# Designing a minibinder for the mini-circle protein

The target is the mini-circle protein: MTTMPDGRPIPPPHAEERHVLEGWLDFHRETLALKCAGLDDAQAREAAVPPSTMTLLGLVQHLTEVERKWCQRVFAGRQELPPAYGTAGEDGFALSPEVGMADALAAWRAEVAASRDATSTADSLDAPGTLTGTDAQALGSSVSLRWILTHLIEEYARHNGHADLLRERVDGTTGS

The starting binder has 63 residues: ESWRERAIRILAVYLAEIIMAAGEAPPGQTEDEVEAEFREELENYSDEELRKAWRELMRRILS

Modelled complex:
Amino acid sequence: MTTMPDGRPIPPPHAEERHVLEGWLDFHRETLALKCAGLDDAQAREAAVPPSTMTLLGLVQHLTEVERKWCQRVFAGRQELPPAYGTAGEDGFALSPEVGMADALAAWRAEVAASRDATSTADSLDAPGTLTGTDAQALGSSVSLRWILTHLIEEYARHNGHADLLRERVDGTTGS
Amino acid sequence: ESWRERAIRILAVYLAEIIMAAGEAPPGQTEDEVEAEFREELENYSDEELRKAWRELMRRILS
């Protein structure tokens, strides 16, 4: 087992495609956790890079919804699974007074575990997930597990860049 | 299918989905009827208005 001193898994430089994709996804998942650790409620809720309303708490909630959509609804076929936050069509960025960062991180870790369970059943990266409604009209009726893992990597990498800047503004912490 | 026709088709489906999910459809209307009304409205949009609406939709689909 290979991990960085900060606990992040090292993506394997030589492995089968699925192991490489999962390694990069897990690296970025744990990067989000690092960027959100050790904050009080005011810091977690601070829209520290105006004019954006984005917050570190909102990013955790949003990435929970991203995991839930692509792994549980699309890949595992659980299309009726409700969002974790708000109502259908919302993207998880909106905050409520009742949910703090500790609760959001716990829910996020539970969702990541559900994502792993949902995708562990597939033997091939070509295995399809089913799109419905607007997603199907825009993208077609299915996407592969390869597409889903790649998109999750992209989602996390983009939002970890946002988290880097938010964290730096909130308390001066830097680093990837 | 032109980019305009495709954008109108997909946007109409999207707008009908959110109206139905919110419980905001006029009494007695089906989702197909709501979609048709949005399609008619979107036909009156300029190309610029359609591109703007499309960019917002893609942000939600791929987010």
């Amino acid at each position: 087992m290979t991990t960085m001193p900060d606990g992040r898994p090292i993506p394997p430089p030589h492995a089968e495609e699925r192991h490489v994709l999962e390694g990069w996804l897990d690296f970025h998942r744990e990067t989000l956790a690092l960027k959100c650790a050790g904050l009080d409620d005011a810091q977690a809720r601070e829209a520290a890079v105006p004019p954006s309303t984005m917050t570190l708490l909102g990013l955790v909630q949003h990435l929970t919804e991203v995991e839930r959509k692509w792994c549980q609804r699309v890949f595992a076929g659980r299309q009726e699974l409700p969002p974790a936050y708000g109502t259908a069509g919302e993207d998880g960025f909106a905050l409520s007074p009742e949910v703090g960062m500790a609760d959001a991180l716990a829910a996020w870790r539970a969702e990541v575990a559900a994502s792993r369970d949902a995708t562990s059943t597939a033997d091939s990266l070509d295995a399809p997930g089913t799109l419905t409604g607007t997603d199907a009209q825009a993208l077609g009726s299915s996407v592969s597990l390869r597409w889903i893992l790649t998109h999750l990597i992209e989602e996390y990498a983009r939002h970890n860049g946002h988290a880097d800047l938010l964290r730096e503004r909130v308390d001066g912490t830097t680093g990837s | 299918e032109s980019w305009r026709e495709r954008a109108i088709r997909i946007l109409a489906v999207y707008l009908a989905e959110i109206i139905m999910a919110a419980g905001e459809a006029p009494p007695g209307q089906t989702e197909d009827e709501v979609e048709a009304e949005f399609r008619e409205e979107l036909e009156n949009y300029s190309d610029e208005e359609l591109r703007k609406a499309w960019r917002e939709l893609m942000r939600r689909i791929l987010s």

The target's site combines helical residues, including Thr134, Gln137, Ala138, Leu139 and Trp147, with a loop from Thr87 to Asp91. Every structure and binding outcome here comes from computation, not experiment. Each round replaces binder residues in the baseline, the best design so far.

## Round 1

Arg6 grazes target Gln137 and Ala138, Glu17 hydrogen-bonds to target Thr134, and Arg60 to target Gly89. Does putting tryptophan in place of Arg6, glutamine in place of Glu17 and asparagine in place of Arg60 help or hurt?

Prediction: It hurts, so the baseline stays. No reliable pose emerges, and no single replacement can be blamed.

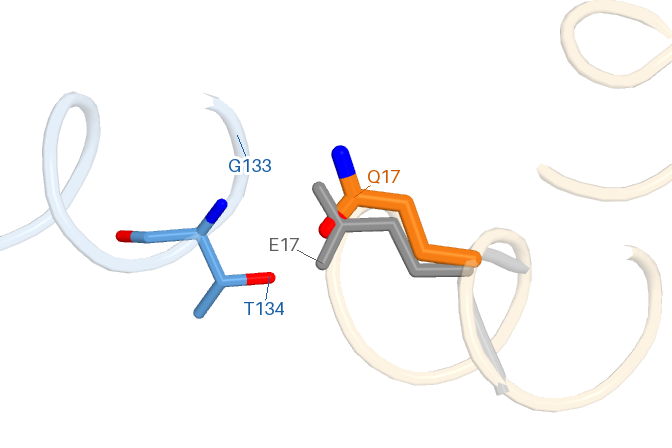
Glutamine (orange) in place of Glu17 (gray), overlaid on the baseline pose, with target Gly133 and Thr134 (blue). The close-ups each come from a single predicted structure, whose polar contacts are dashed; the text goes by what most predictions agree on, which may be fewer bonds.

## Round 2

Arg6 only brushes target Gln137 and Ala138. How does leucine in its place affect the thermodynamic favourability of binding?

Prediction: It goes down, and arginine stays. The new pose is uncertain, and such faint original contacts do not explain the loss.

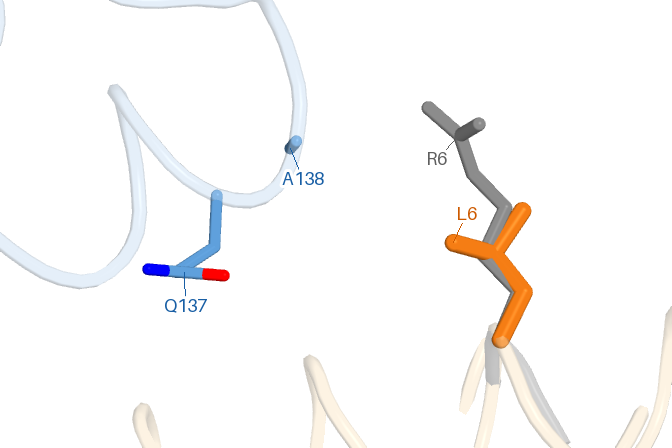
Leucine in place of Arg6, overlaid on the baseline pose, with target Gln137 and Ala138.

## Round 3

Glu17 rests against target Gly133 and Thr134, while Arg60 hydrogen-bonds to target Gly89. Is methionine in place of Glu17, with lysine in place of Arg60, harmful or helpful?

Prediction: Harmful, apparently, and neither is kept. New contacts are unclear, though methionine probably cannot reproduce glutamate's hydrogen bonds.

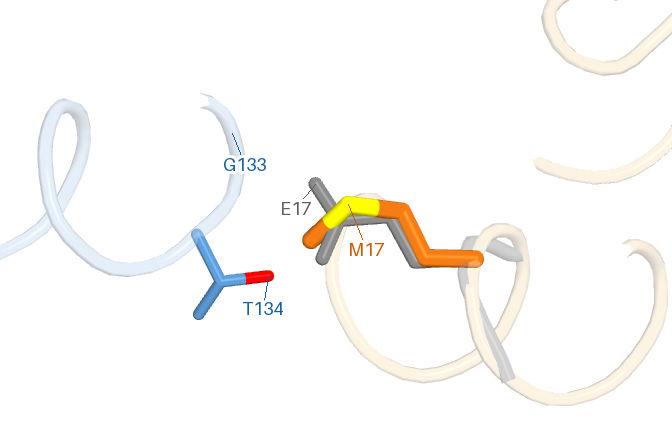
Methionine in place of Glu17, overlaid on the baseline pose, with target Gly133 and Thr134.

## Round 4

Imagine changing only Glu17, which hydrogen-bonds to target Thr134's backbone and side chain. With lysine in its place, how would affinity compare?

Prediction: Lower than the baseline, which stands. The pose is unresolved, but lysine's positive amine cannot accept hydrogen bonds, a plausible cause.

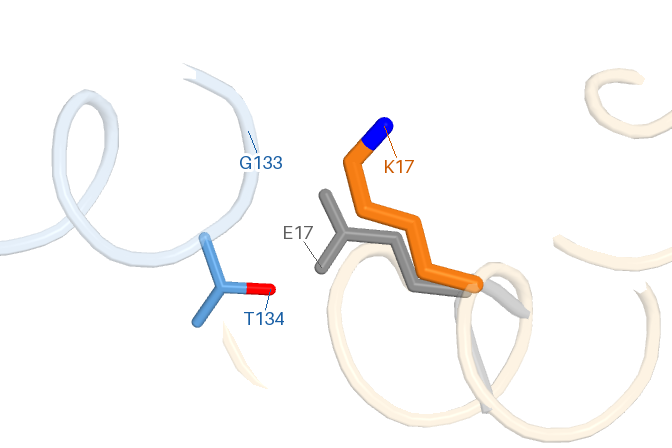
Lysine in place of Glu17, overlaid on the baseline pose, with target Gly133 and Thr134.

## Round 5

Ala22, on the binder's first helix, makes no lasting target contact. Does arginine in its place help or hurt?

Prediction: It helps, and joins the baseline. Arg22 hydrogen-bonds to target Ala88's backbone, its length apparently bridging a gap that alanine cannot.

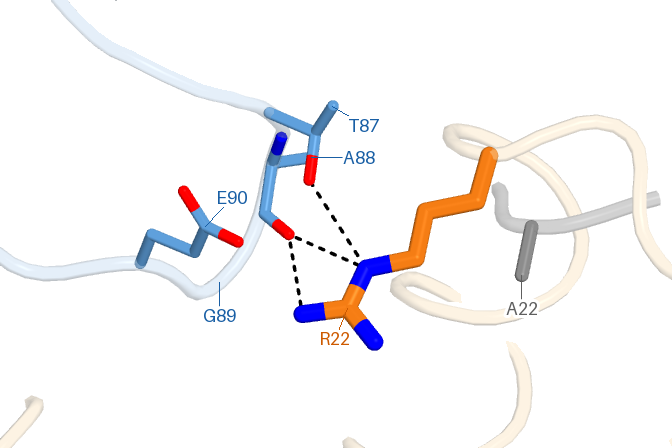
Arginine in place of Ala22, with target Thr87 through Glu90.

## Round 6

Ile18 touches target Ala88 and Gly89, Arg60 hydrogen-bonds to that glycine, and Leu62 nestles against target Leu139 and Trp147. How do valines in place of Ile18 and Arg60, plus tyrosine in place of Leu62, affect binding favourability?

Prediction: It goes down sharply, and all are discarded. No dependable pose forms. The valines may fall short of the target loop, or tyrosine may crowd its neighbours.

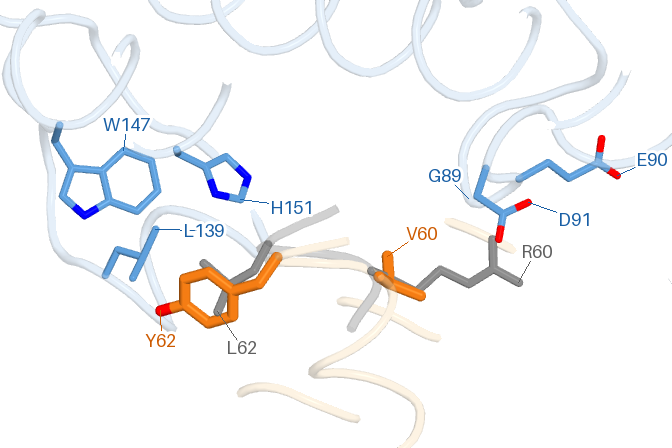
Tyrosine in place of Leu62 and valine in place of Arg60, with target Gly89, Leu139 and Trp147.

## Round 7

Arg9 hydrogen-bonds to target Gln137, Ala21 skims target Ala88, and Ile61 lies against target Thr134 and Leu139. Is glycine in place of all three harmful or helpful?

Prediction: Very harmful, apparently, so the baseline holds. The binder cannot be placed reliably. Glycine removes side chains and may also loosen the helices.

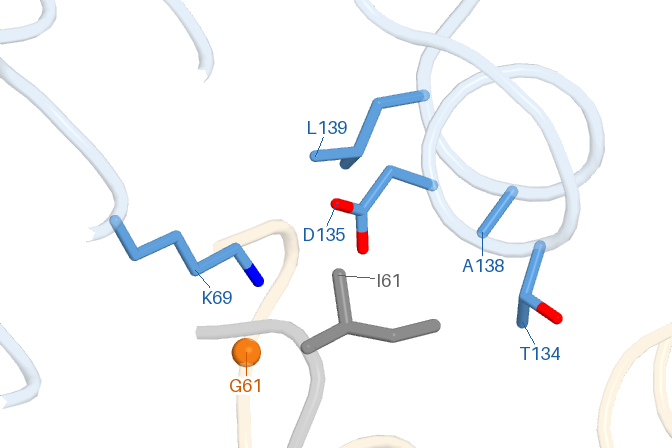
Glycine in place of Ile61, overlaid on the baseline pose, with target Lys69, Thr134 and Leu139.

## Round 8

Imagine only phenylalanine in place of Arg60, which hydrogen-bonds to target Gly89's backbone. How would affinity compare?

Prediction: Far lower than the baseline, so arginine remains. The pose is doubtful. In this setting, the ring may offer nothing to offset the lost hydrogen bond.

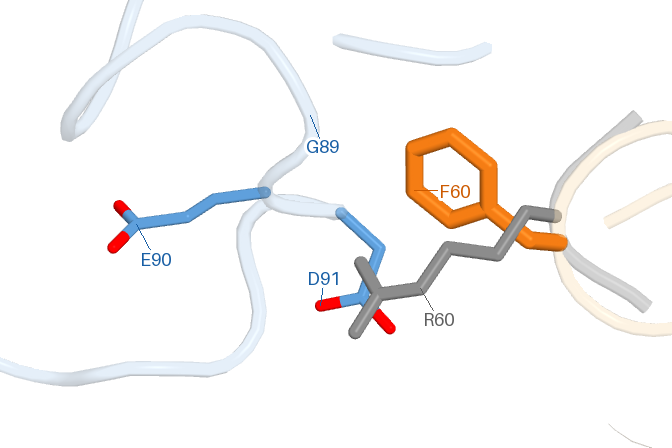
Phenylalanine in place of Arg60, with target Gly89, Glu90 and Asp91.

## Round 9

Ile10 leans on target Gln137. Does alanine in its place help or hurt?

Prediction: Neither, and the baseline is unchanged. Ala10 touches target Gln137 and Ala138. Binder Trp54 also reaches Ala138, while binder Arg22 loses its hydrogen bond, so gains and losses may cancel.

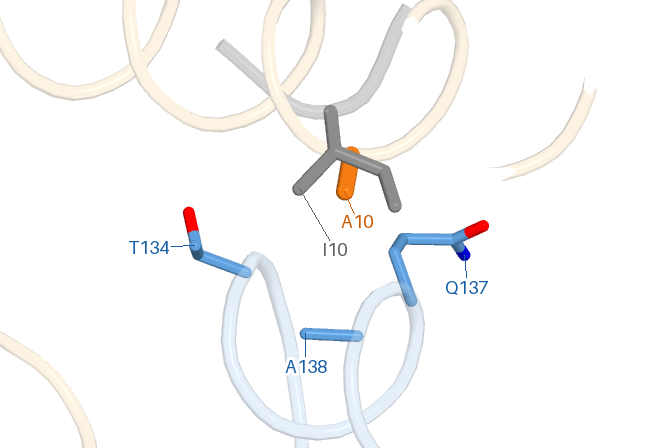
Alanine in place of Ile10, with target Thr134, Gln137 and Ala138.

## Round 10

Leu62, on the binder's third helix, contacts target Leu139 and Trp147, and its backbone hydrogen-bonds to target His151. How does methionine in its place affect binding favourability?

Prediction: It goes down, and leucine stays. New contacts are uncertain, but this hydrophobic patch may prefer leucine's compact, branched shape.

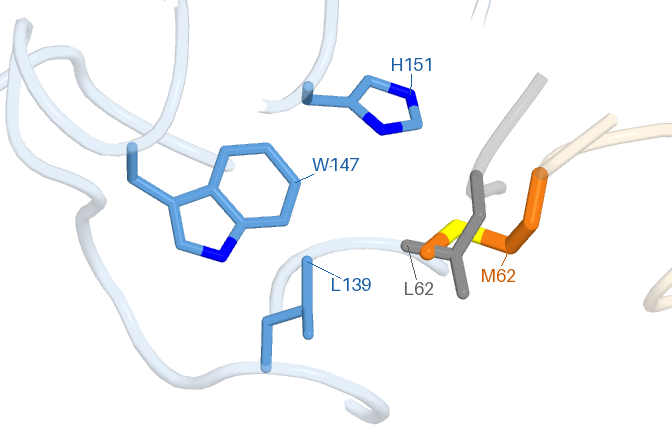
Methionine in place of Leu62, with target Leu139, Trp147 and His151.

## Round 11

Tyr14 sits against target Thr134, Arg22 hydrogen-bonds to target Ala88, and Phe38 has no regular target partner. Is combining histidine in place of Tyr14, alanine in place of Arg22 and tyrosine in place of Phe38 harmful or helpful?

Prediction: Harmful, apparently, and none is kept. There is no trustworthy pose, but undoing round 5's gain probably contributes.

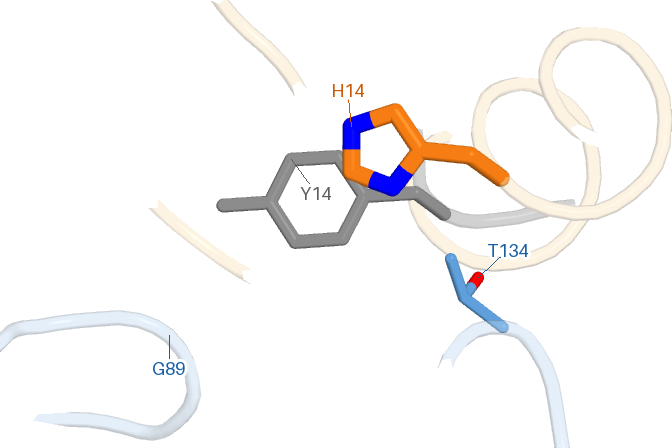
Histidine in place of Tyr14, with target Gly89 and Thr134.

## Round 12

Imagine only asparagine in place of Glu17, the hydrogen-bonding partner of target Thr134. How would affinity compare?

Prediction: Far lower than the baseline, so glutamate remains. The pose is unsettled. Asparagine is polar but shorter and uncharged, suggesting that polarity alone is insufficient.

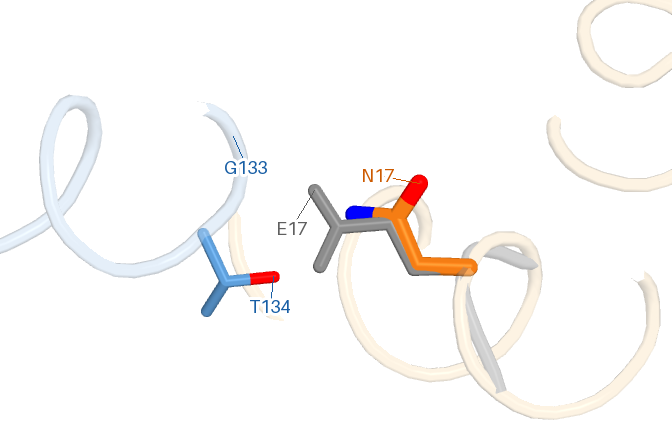
Asparagine in place of Glu17, overlaid on the baseline pose, with target Gly133 and Thr134.

## Round 13

Ile10 touches target Gln137, and Arg60 hydrogen-bonds to target Gly89. Does arginine in place of Ile10, with histidine in place of Arg60, help or hurt?

Prediction: It hurts greatly, and both are dropped. Losing Arg60's bond may matter, but no clear pose supports an explanation.

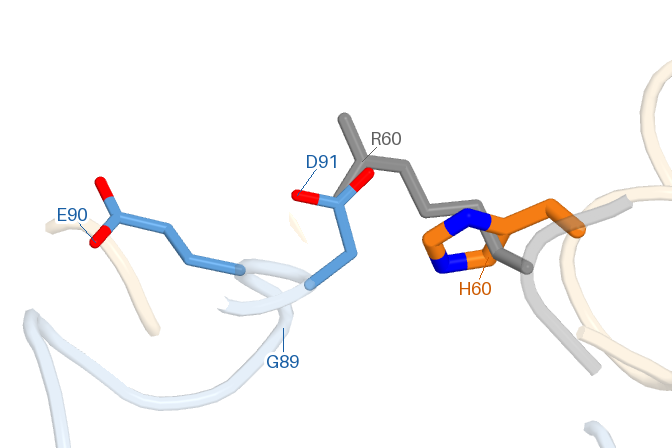
Histidine in place of Arg60, with target Gly89, Glu90 and Asp91.

## Round 14

Val13 rests on target Gln137. How does leucine in its place affect the thermodynamic favourability of binding?

Prediction: It goes up, and Leu13 is carried forward, still touching Gln137. Binder Arg6 gains a hydrogen bond to that residue's backbone, and binder Ile61 shifts from target Thr134 to Asp135. The longer, helix-friendly leucine may seat the binder better.

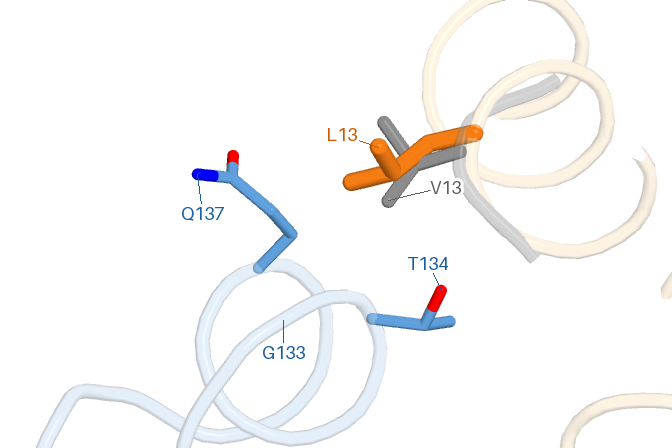
Leucine in place of Val13, with target Gly133, Thr134 and Gln137.

## Round 15

Ile10 touches target Gln137, Trp54 lacks a stable target contact, and Arg60 now merely grazes target Lys69 and Gly89. Is combining leucine in place of Ile10, histidine in place of Trp54 and phenylalanine in place of Arg60 harmful or helpful?

Prediction: Helpful, apparently, and all enter the baseline. Leu10 covers target Gln137 and Ala138, binder Met58 also reaches Ala138, and Phe60 meets target Gly89 and Asp91. His54 remains unengaged. Compared with round 8, Arg60 may be cheaper to replace because its hydrogen bond is already gone, though no replacement earns individual credit.

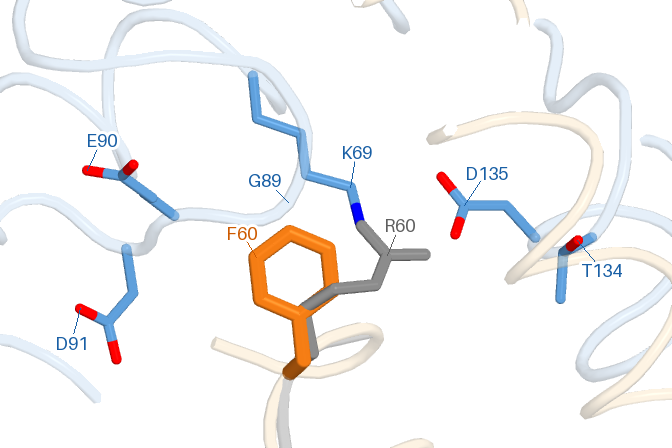
Phenylalanine in place of Arg60, with target Lys69, Gly89, Glu90 and Asp91.

## Round 16

Imagine only isoleucine in place of Leu13, which now contacts target Thr134 and Gln137. How would affinity compare?

Prediction: Roughly unchanged, so leucine stays. Isoleucine keeps the same partners, probably because it offers similar hydrophobic bulk.

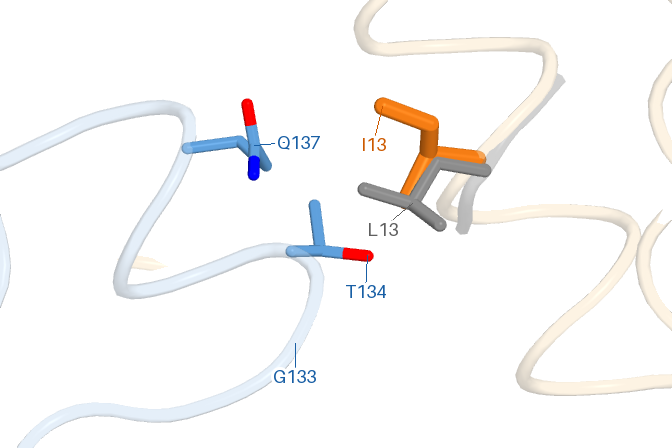
Isoleucine in place of Leu13, with target Gly133, Thr134 and Gln137.

## Round 17

Arg6 now hydrogen-bonds to target Ala138, Glu17 to target Thr134, and Ile18 touches target Ala88 and Gly89. Does combining lysine in place of Arg6, isoleucine in place of Glu17 and leucine in place of Ile18 help or hurt?

Prediction: It hurts greatly, and the baseline stands. No convincing pose emerges. Losing glutamate's hydrogen bonds is a likely contributor.

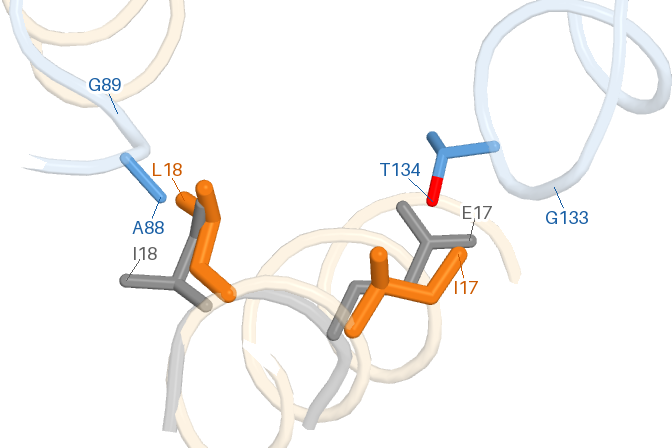
Isoleucine in place of Glu17 and leucine in place of Ile18, overlaid on the baseline pose, with target Ala88, Gly89, Gly133 and Thr134.

## Round 18

Tyr14 meets target Thr134 through packing and a backbone hydrogen bond, while Glu31 has no persistent target contact. How do phenylalanine in place of Tyr14 and glutamine in place of Glu31 affect binding favourability?

Prediction: It goes up, and both are kept. Phe14 preserves tyrosine's contacts, suggesting the hydroxyl is dispensable, and Gln31 stays unengaged. Binder Leu57 regains target Thr134, and binder Arg22 trades a hydrogen bond to target Thr87 for packing against Thr87 and Ala88. Either replacement could be responsible.

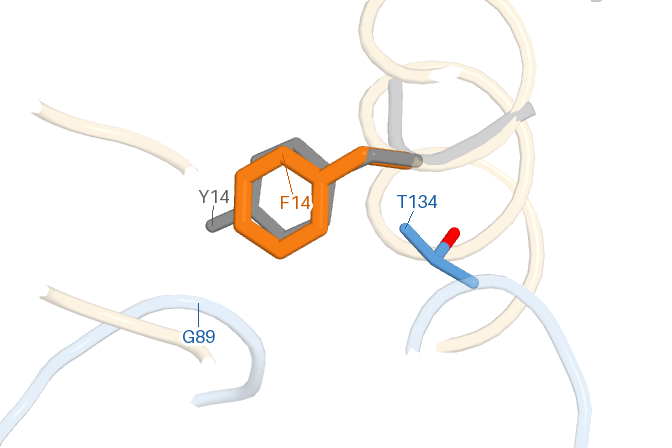
Phenylalanine in place of Tyr14, with target Gly89 and Thr134.

## What does this target want from a binder?

Round 18 gives the best design, with a confidently modelled interface and far better predicted binding than the start: ESWRERAIRLLALFLAEIIMARGEAPPGQTQDEVEAEFREELENYSDEELRKAHRELMRFILS

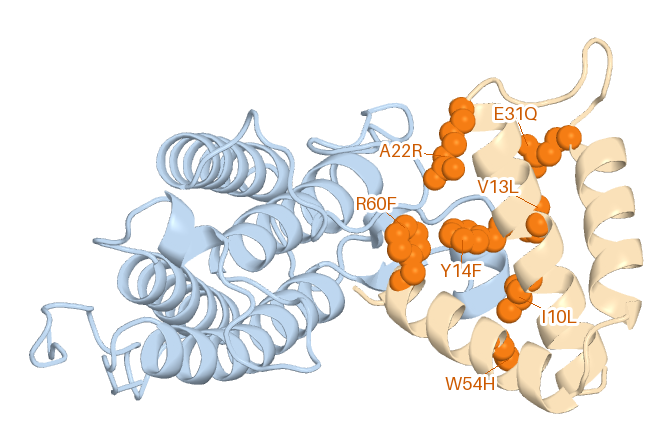
The final complex, with the target pale blue, the binder pale orange and side chains that differ from the start as orange spheres.

On the binder's first helix, the predictions favor glutamate at 17 to hydrogen-bond with target Thr134, arginine at 22 to reach the target loop, and leucine or isoleucine at 13 against target Thr134 and Gln137. Hydrophobic Leu10, Phe14 and Ile18 add packing, while Arg6 and Arg9 supply hydrogen bonds.

On the third helix, they favor leucine at 62 against target Leu139 and Trp147, alongside hydrophobic Ile61. Phenylalanine at 60 is favored only in combination, arriving with Leu10 and His54 once Leu13 is present.

They argue against replacing binder Glu17, putting leucine at 6 or methionine at 62, and introducing several glycines into the contacting helices.